The starting design was a 67-residue helical minibinder, and it had no reliably predicted placement on its target, a MarR-family DNA-binding transcriptional regulator from Lactonifactor. All structures and binding changes here were computed by a predictive model, not measured.

Target sequence: MEEQDTLDNNLQRMLLRISHLYFTKIYQQMDGIGIHPGQIPIIKLLGYKGELSQKEISQSLHIKPPTVAVSIKRLEKSGLIERKPDARDQRVTRVSLTEKGYHIYRTAMKQIQNNEKILFQGFTESEKCLFARFFKQIEENLERLPVDDTIKTDFMCGKE

Starting binder: RKKLTPYELEENIAFFIDLFARLLGVSEEISERERREIKKLFAPAMYEFFKEFFGVSKEEFLSTLFQ

The predicted pose of the binder on its target:
């Protein structure tokens, strides 16, 4: 009925609005810490794995090698990583965090953890479980949609 | 507003994908299937952000996201 259709549209718009707001807030928080937010995945990976080659970073993060190379240059300029040639093949670059890089990593992760605490203030454990169940059902329903291009096309047919 | 390079756009998209994987309770290393589902779910919100803050065109965003 009309109320069900209106509620479904409202829930979808709420999800997208919440996502957009969080993207905005966390982007500003990370920029304020002194790191470009796009560089956090590399910092996180190095903090977890230690020393990696540029190829290993590209493969782990599913980011094209030229993009990794550019990001590594910026991180080195900022003093957040150090790089050195591989002992066996000097064309291979090995990358690890500096002490400053580790500090930035921990600061960023602490901010993300604090955000998550704030996001769920006011909810009981039962309510959080209910959210998880609802999102799982939405995920299952998304998998039933007939074509990825159809979803993308519908999205992009909006005003732009 | 400063235009993002293609490299910066790809980096920032990867950041948002990892962020939402964490929020959905997915492991630190997400599978290709999980990555695809996160892209589908959050593409509109990501596009709105990149358009609003960096003036990224729809074509540039989609080509980078679904490459």
């Amino acid at each position: 009925m009309e109320e069900q259709d209106t509620l479904d549209n409202n829930l979808q718009r709420m999800l997208l609005r919440i996502s957009h707001l969080y993207f905005t807030k966390i982007y500003q928080q990370m920029d304020g810490i002194g790191i470009h937010p796009g560089q956090i995945p590399i910092i996180k990976l190095l903090g977890y794995k230690g020393e990696l080659s540029q190829k290993e970073i590209s493969q782990s993060l599913h980011i094209k090698p030229p993009t990794v190379a550019v990001s590594i240059k910026r991180l080195e300029k900022s003093g957040l990583i150090e790089r050195k040639p591989d002992a066996r093949d000097q064309r291979v670059t090995r990358v690890s965090l500096t002490e400053k890089g580790y500090h930035i990593y921990r600061t960023a992760m602490k901010q993300i953890q604090n955000n998550e605490k704030i996001l769920f203030q006011g909810f009981t454990e039962s309510e959080k479980c209910l959210f998880a169940r609802f999102f799982k059902q939405i995920e299952e329903n998304l998998e039933r949609l007939p074509v990825d291009d159809t979803i993308k096309t519908d999205f992009m047919c909006g005003k732009e | 507003r400063k235009k993002l390079t293609p490299y910066e756009l790809e980096e920032n998209i990867a950041f948002f994908i990892d962020l939402f994987a964490r929020l959905l309770g997915v492991s630190e290393e997400i599978s290709e299937r999980e990555r695809r589902e996160i892209k589908k779910l959050f593409a509109p919100a990501m596009y709105e952000f990149f358009k609003e803050f960096f003036g990224v065109s729809k074509e540039e965003f989609l080509s980078t996201l679904f490459q």

Each mutant was made from the best binder so far, called the reference, and compared with it.

Where R35F and P44G were made, predicted affinity climbed sharply. The binder now had a defined position, with F35 on its second helix resting against target H62, and its G44 grazing target L16. An aromatic ring plausibly suited the histidine, but neither mutation was tested alone. This mutant became the reference.

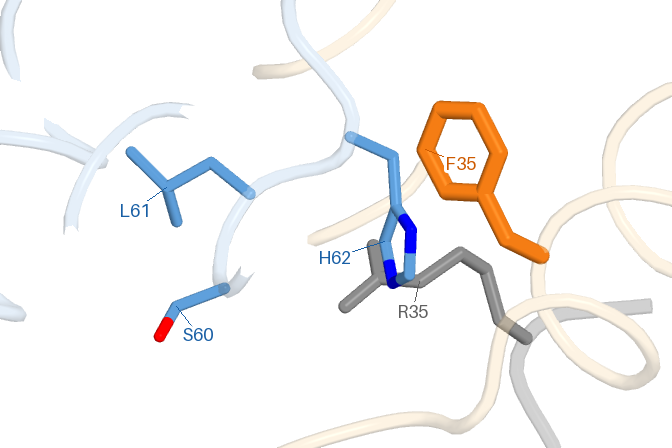
R35F beside target S60, L61 and H62, with the old side chain gray, the new one orange and target residues blue. Dashes in these pictures mark polar contacts in a single prediction; only those that persist from model to model count as bonds in the text.

Applied to the reference, E28T and A45R were predicted to disfavor binding and were dropped. The threonine lost the binder loop's contact with target Y48. A45 had sat lightly against target L16, S19 and F23, whereas arginine engaged only L16. The binder shifted and its N12 lost a hydrogen bond to target Y27, perhaps because arginine needed more room.

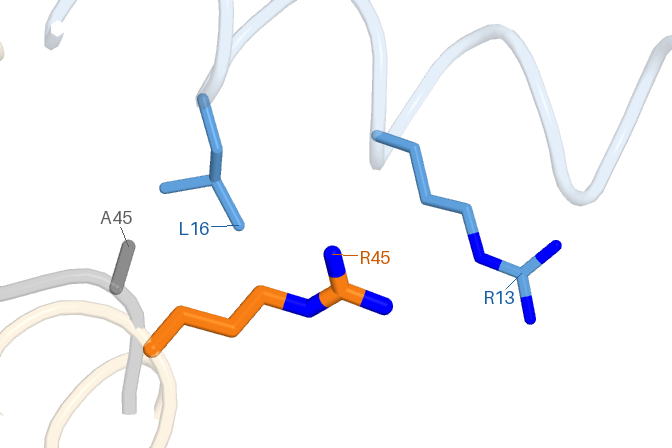
A45R near target R13 and L16, with the old binder laid onto the new pose.

In the Y7E and R22G mutant, the modelled interaction was greatly weakened, and the reference stood. On the binder's first helix, Y7 had covered target P66, T67 and V70, while R22 had lain against target I112 and formed a salt bridge with E116. No dependable pose remained to show which mutation mattered more.

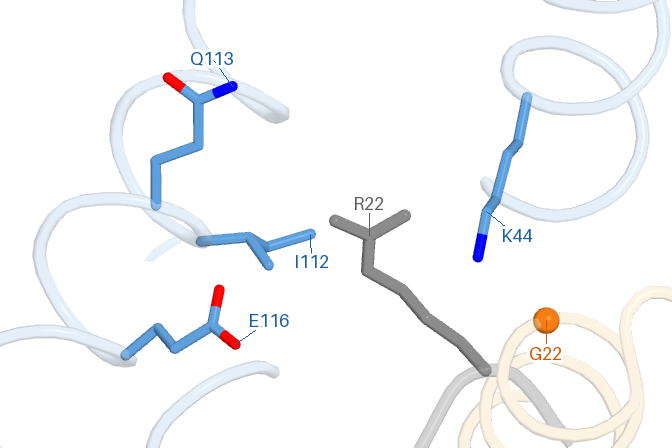
R22G with target K44, I112, Q113 and E116.

The model suggested that A14D, E28F and F42N severely hindered recognition of the target, leaving the binder's position uncertain. The original residues had met target I63, Y48 and, faintly, S19, respectively. Placing a charged aspartate against isoleucine was one plausible cost. None of the three was kept.

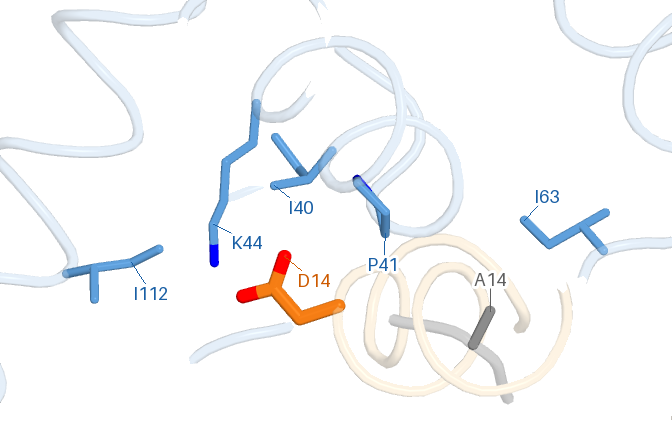
A14D near target P41, K44 and I63, with the mutant laid onto the earlier design's pose.

With R22M, S31L and R33Y, expected affinity slipped, and the set was discarded. Methionine gave up the salt bridge to target E116 and only brushed target Y22. Tyrosine touched target E143 but could not pair with its charge as arginine had, and binder position 31 remained marginal to target H62. The lost charge pairing was the likeliest explanation.

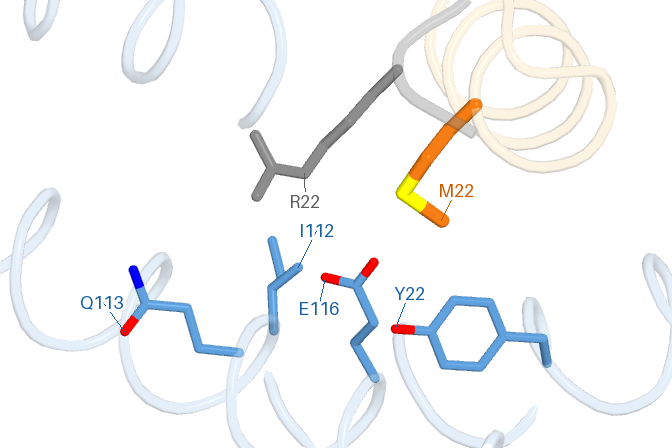
R22M among target Y22, I112 and E116.

Introducing E8R and L23F disfavored computed binding, so neither was retained. Binder E8 had formed a salt bridge with target R74; arginine put like charges together, probably outweighing its new hydrogen bond to target H36. Phenylalanine, although larger than leucine, made less contact with target Y22.

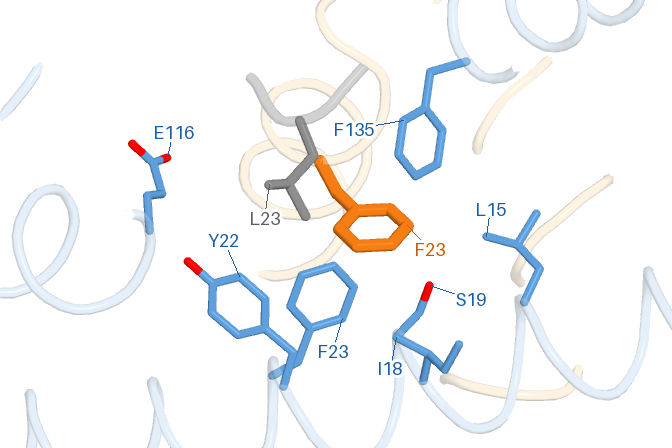
L23F among target L15, Y22, F23 and F135.

In the mutant carrying E8K, F16M and R22Q, the predicted interaction was weakened, and the reference stayed. Lysine again set a positive charge beside target R74. Methionine kept target F23 but lost Y27, and glutamine reduced the salt bridge with target E116 to a hydrogen bond. Any of these could have contributed.

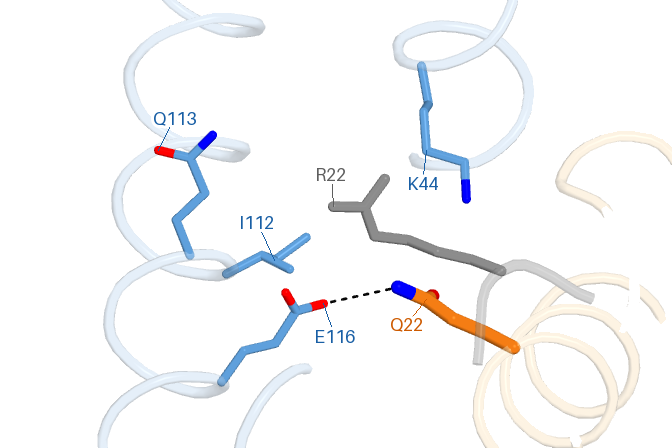
R22Q near target K44, I112 and E116.

According to the model, F16L, F42T and M46S strongly hindered recognition, and they were rejected. Binder F16 and M46 had both leaned on target F23, with F16 also reaching target Y27, while binder F42 had skimmed target S19. Shrinking these side chains together probably removed too much nonpolar surface, and the binder could no longer be placed reliably.

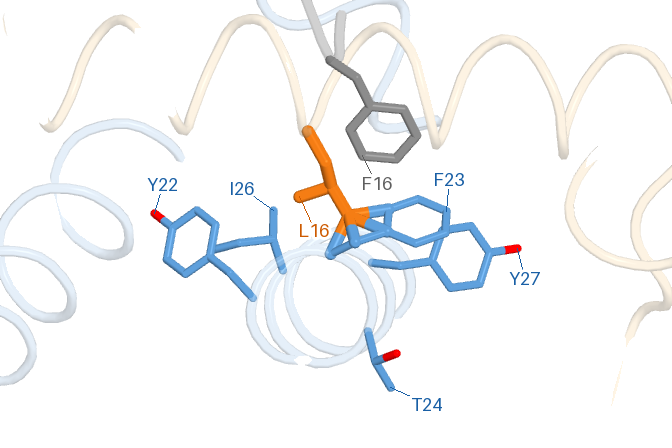
F16L beside target F23, I26 and Y27.

Where F16M and F35Q were made, computed affinity fell, and the pair was set aside. Methionine again held target F23 without Y27, and binder N12 lost its hydrogen bond to that tyrosine, although binder F15 gained contact with it. Glutamine still met target H62, but binder E32 lost its hydrogen bond there. One or both of the replaced rings apparently helped.

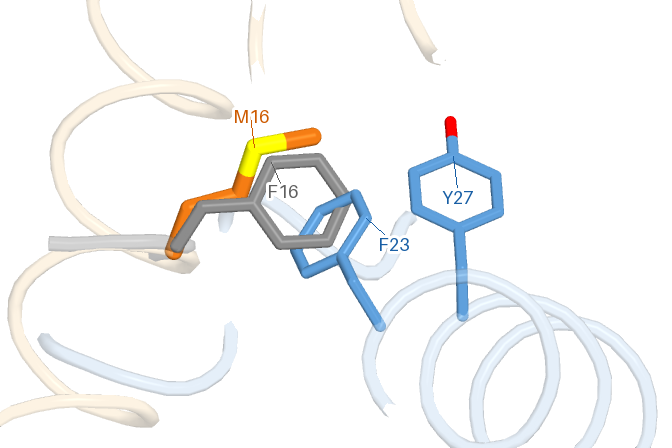
F16M with target F23 and Y27.

Applied to the reference, K2F, E10K and F66L heavily disfavored predicted binding and went no further. Binder E10 had hydrogen-bonded to target T67 and the backbone of K64, an acceptor role that lysine could not fill. Binder F66 had contacted target M156, while binder K2 had no steady partner. The charge reversal was the main suspect, but there was no trustworthy pose to inspect.

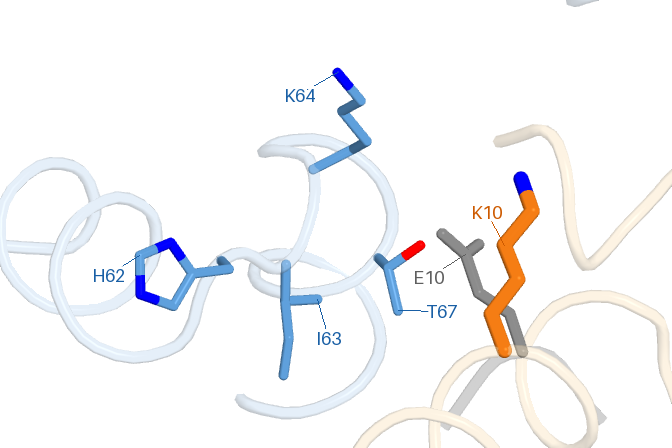
E10K beside target I63, K64 and T67.

In the E10D and F66I mutant, the modelled interaction was weakened, leaving the reference unchanged. Aspartate kept the hydrogen bonds to target K64 and T67 but lost I63, and isoleucine let go of target M156. The binder also shifted, possibly to accommodate the shorter acid, and its N12 left target Y27.

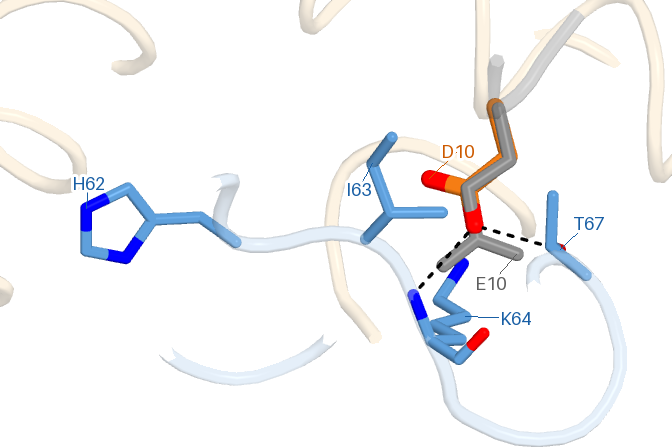
E10D near target H62, I63, K64 and T67.

The model suggested that Y7D, I38L and G44P enhanced recognition, and this mutant became the reference. Aspartate traded the tyrosine's broad packing for a hydrogen bond to target T67, so that ring was dispensable here. Leucine just reached target L142, and the restored proline sat against target L16 more fully than glycine had. Binder F15 also changed partners, gaining target F23, M30 and G38 while losing I26. No single mutation could be credited.

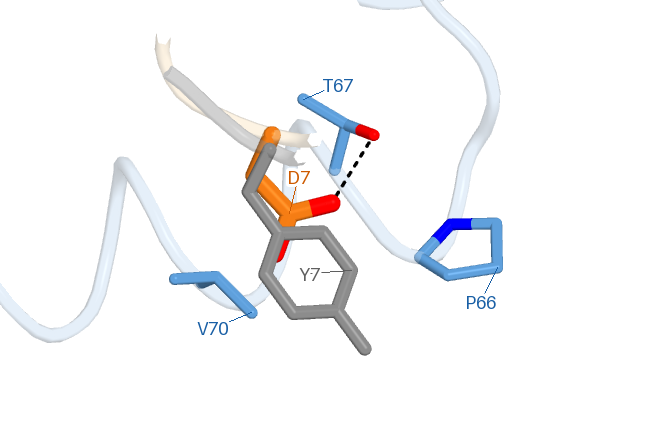
Y7D with target P66, T67 and V70.

With R22Y and P44F, predicted affinity slipped, and both were dropped. Tyrosine kept target I112 but lost the salt bridge to E116, while phenylalanine left target L16 for a glancing contact with F155. The binder moved, and its E8 lost the salt bridge to target R74. These broken charge pairs may explain the decline.

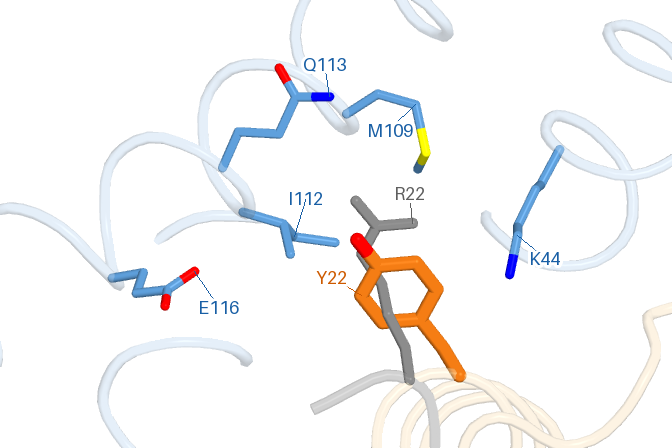
R22Y among target K44, M109, I112 and E116.

Added to the reference, E10H and L24F were roughly binding-neutral in the prediction and were not adopted. Histidine preserved the packing against target I63, K64 and T67 and the bond to the K64 backbone, losing the one to T67. This suggested that fit mattered more than negative charge at binder position 10. Phenylalanine kept target F135 and added L15, without evident net benefit.

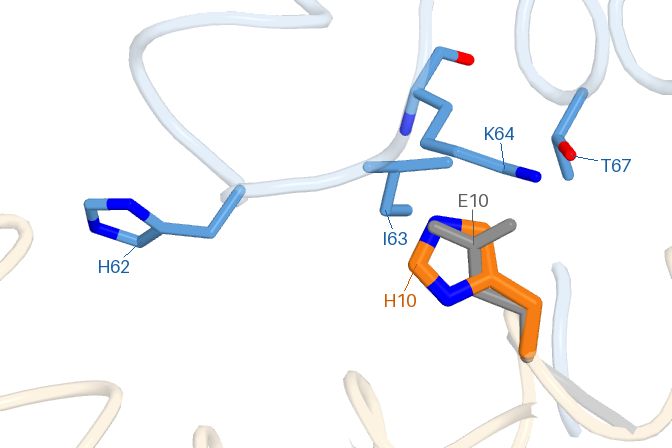
E10H next to target I63, K64 and T67.

In the E11M and E37R mutant, the computed interaction was strengthened, and both mutations were carried forward. Methionine gave up a hydrogen bond to target S71 but added target P41, I42 and I63, a nonpolar patch that probably suited it better than glutamate. Arginine left target L145 to form a salt bridge with E143 and a hydrogen bond to the L142 backbone. Binder D7 also switched its polar contact from target T67 to R74.

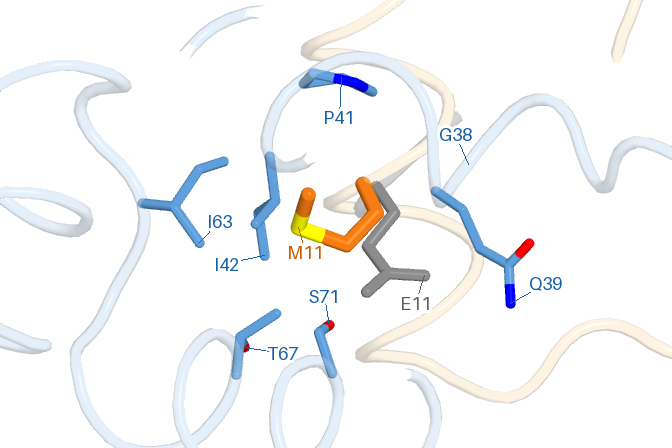
E11M among target P41, I42, I63, T67 and S71.

The model indicated that E29K and F61L hindered recognition, and neither was kept. Reversing the charge in the binder's loop removed a salt bridge with target K49, while leucine on its third helix lost the contact with target F155. Neither new side chain found a steady partner, so either loss could have been responsible.

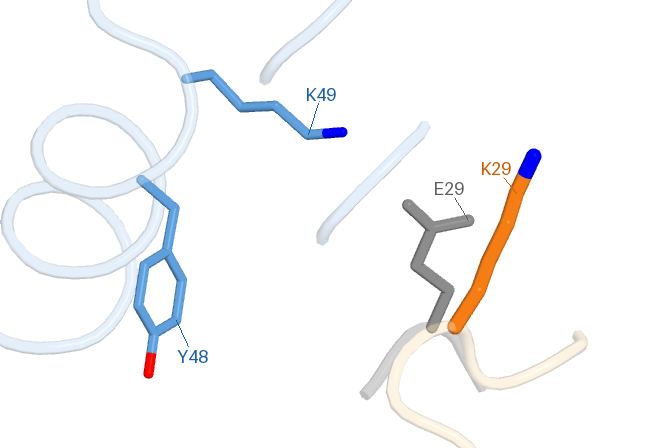
E29K near target Y48 and K49.

Where P44A and Y47M were made, expected affinity declined, and the reference held. Alanine lost the proline's packing against target L16 and only grazed F155. Methionine did not maintain the tyrosine's contact with target F155. Reduced nonpolar contact along the binder's second helix was a reasonable explanation.

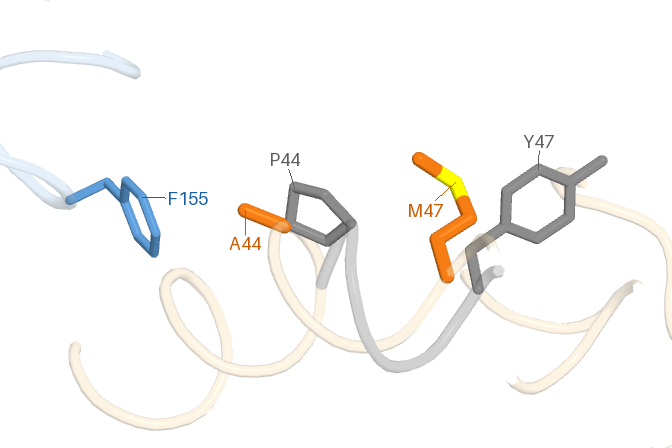
P44A and Y47M near target F155, with the old binder laid onto the new pose.

Applied to the reference, E34R and F53N favored predicted binding and were retained. Binder E34 had sat close to the like charge of target E139, and arginine replaced that repulsion with a salt bridge. Binder R37 also gained contact with target E139. Asparagine gave up only a faint contact with target Q28, so the charge reversal seemed the likelier cause, though it was not isolated.

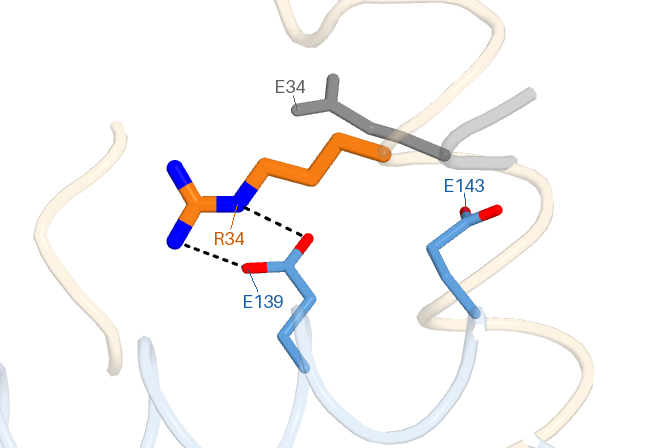
E34R beside target E139 and E143.

That mutant was the best design overall, with a confidently modelled interface and far better predicted binding than the start. It carried Y7D, E11M, E34R, R35F, E37R, I38L and F53N, position 44 having returned to proline.

Final binder: RKKLTPDELEMNIAFFIDLFARLLGVSEEISERRFRRLKKLFAPAMYEFFKENFGVSKEEFLSTLFQ

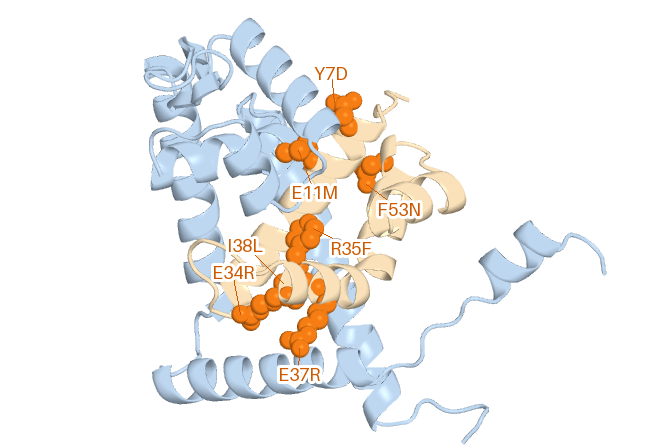
The final complex, with the target pale blue, the binder pale orange and side chains that differ from the start as orange spheres.

The predictions favored a nonpolar core spread across the binder's first two helices, although every mutant combined mutations, so individual preferences remained inferences. On the first helix, this meant methionine at 11 against target P41, I42 and I63, a small residue at 14, and binder F15, F16, L19, F20 and L23 over the surface around target Y22, F23 and I26. On the second, it meant an aromatic ring at 35 against target H62, proline at 44 against target L16, a small residue at 45, and nonpolar side chains at 42 and 46.

Around that core, the predictions favored complementary charges. Acids at binder 7 and 8 faced target R74, and those at binder 18 and 29 faced target K44 and K49. Arginine at binder 22 paired with target E116, and arginines at binder 33, 34 and 37 met target E139 and E143. Binder position 10 was best served by a side chain that reached target I63 while hydrogen-bonding to the K64 backbone, as glutamate and histidine did.

The binder changes to avoid, by these predictions, were a positive charge at 8 or 29, lysine or aspartate at 10, aspartate at 14, arginine at 45, and replacing F16 or R22. Mutants that removed the binder's rings at 47, 61 or 66, which had reached target F155 or M156, also fared worse.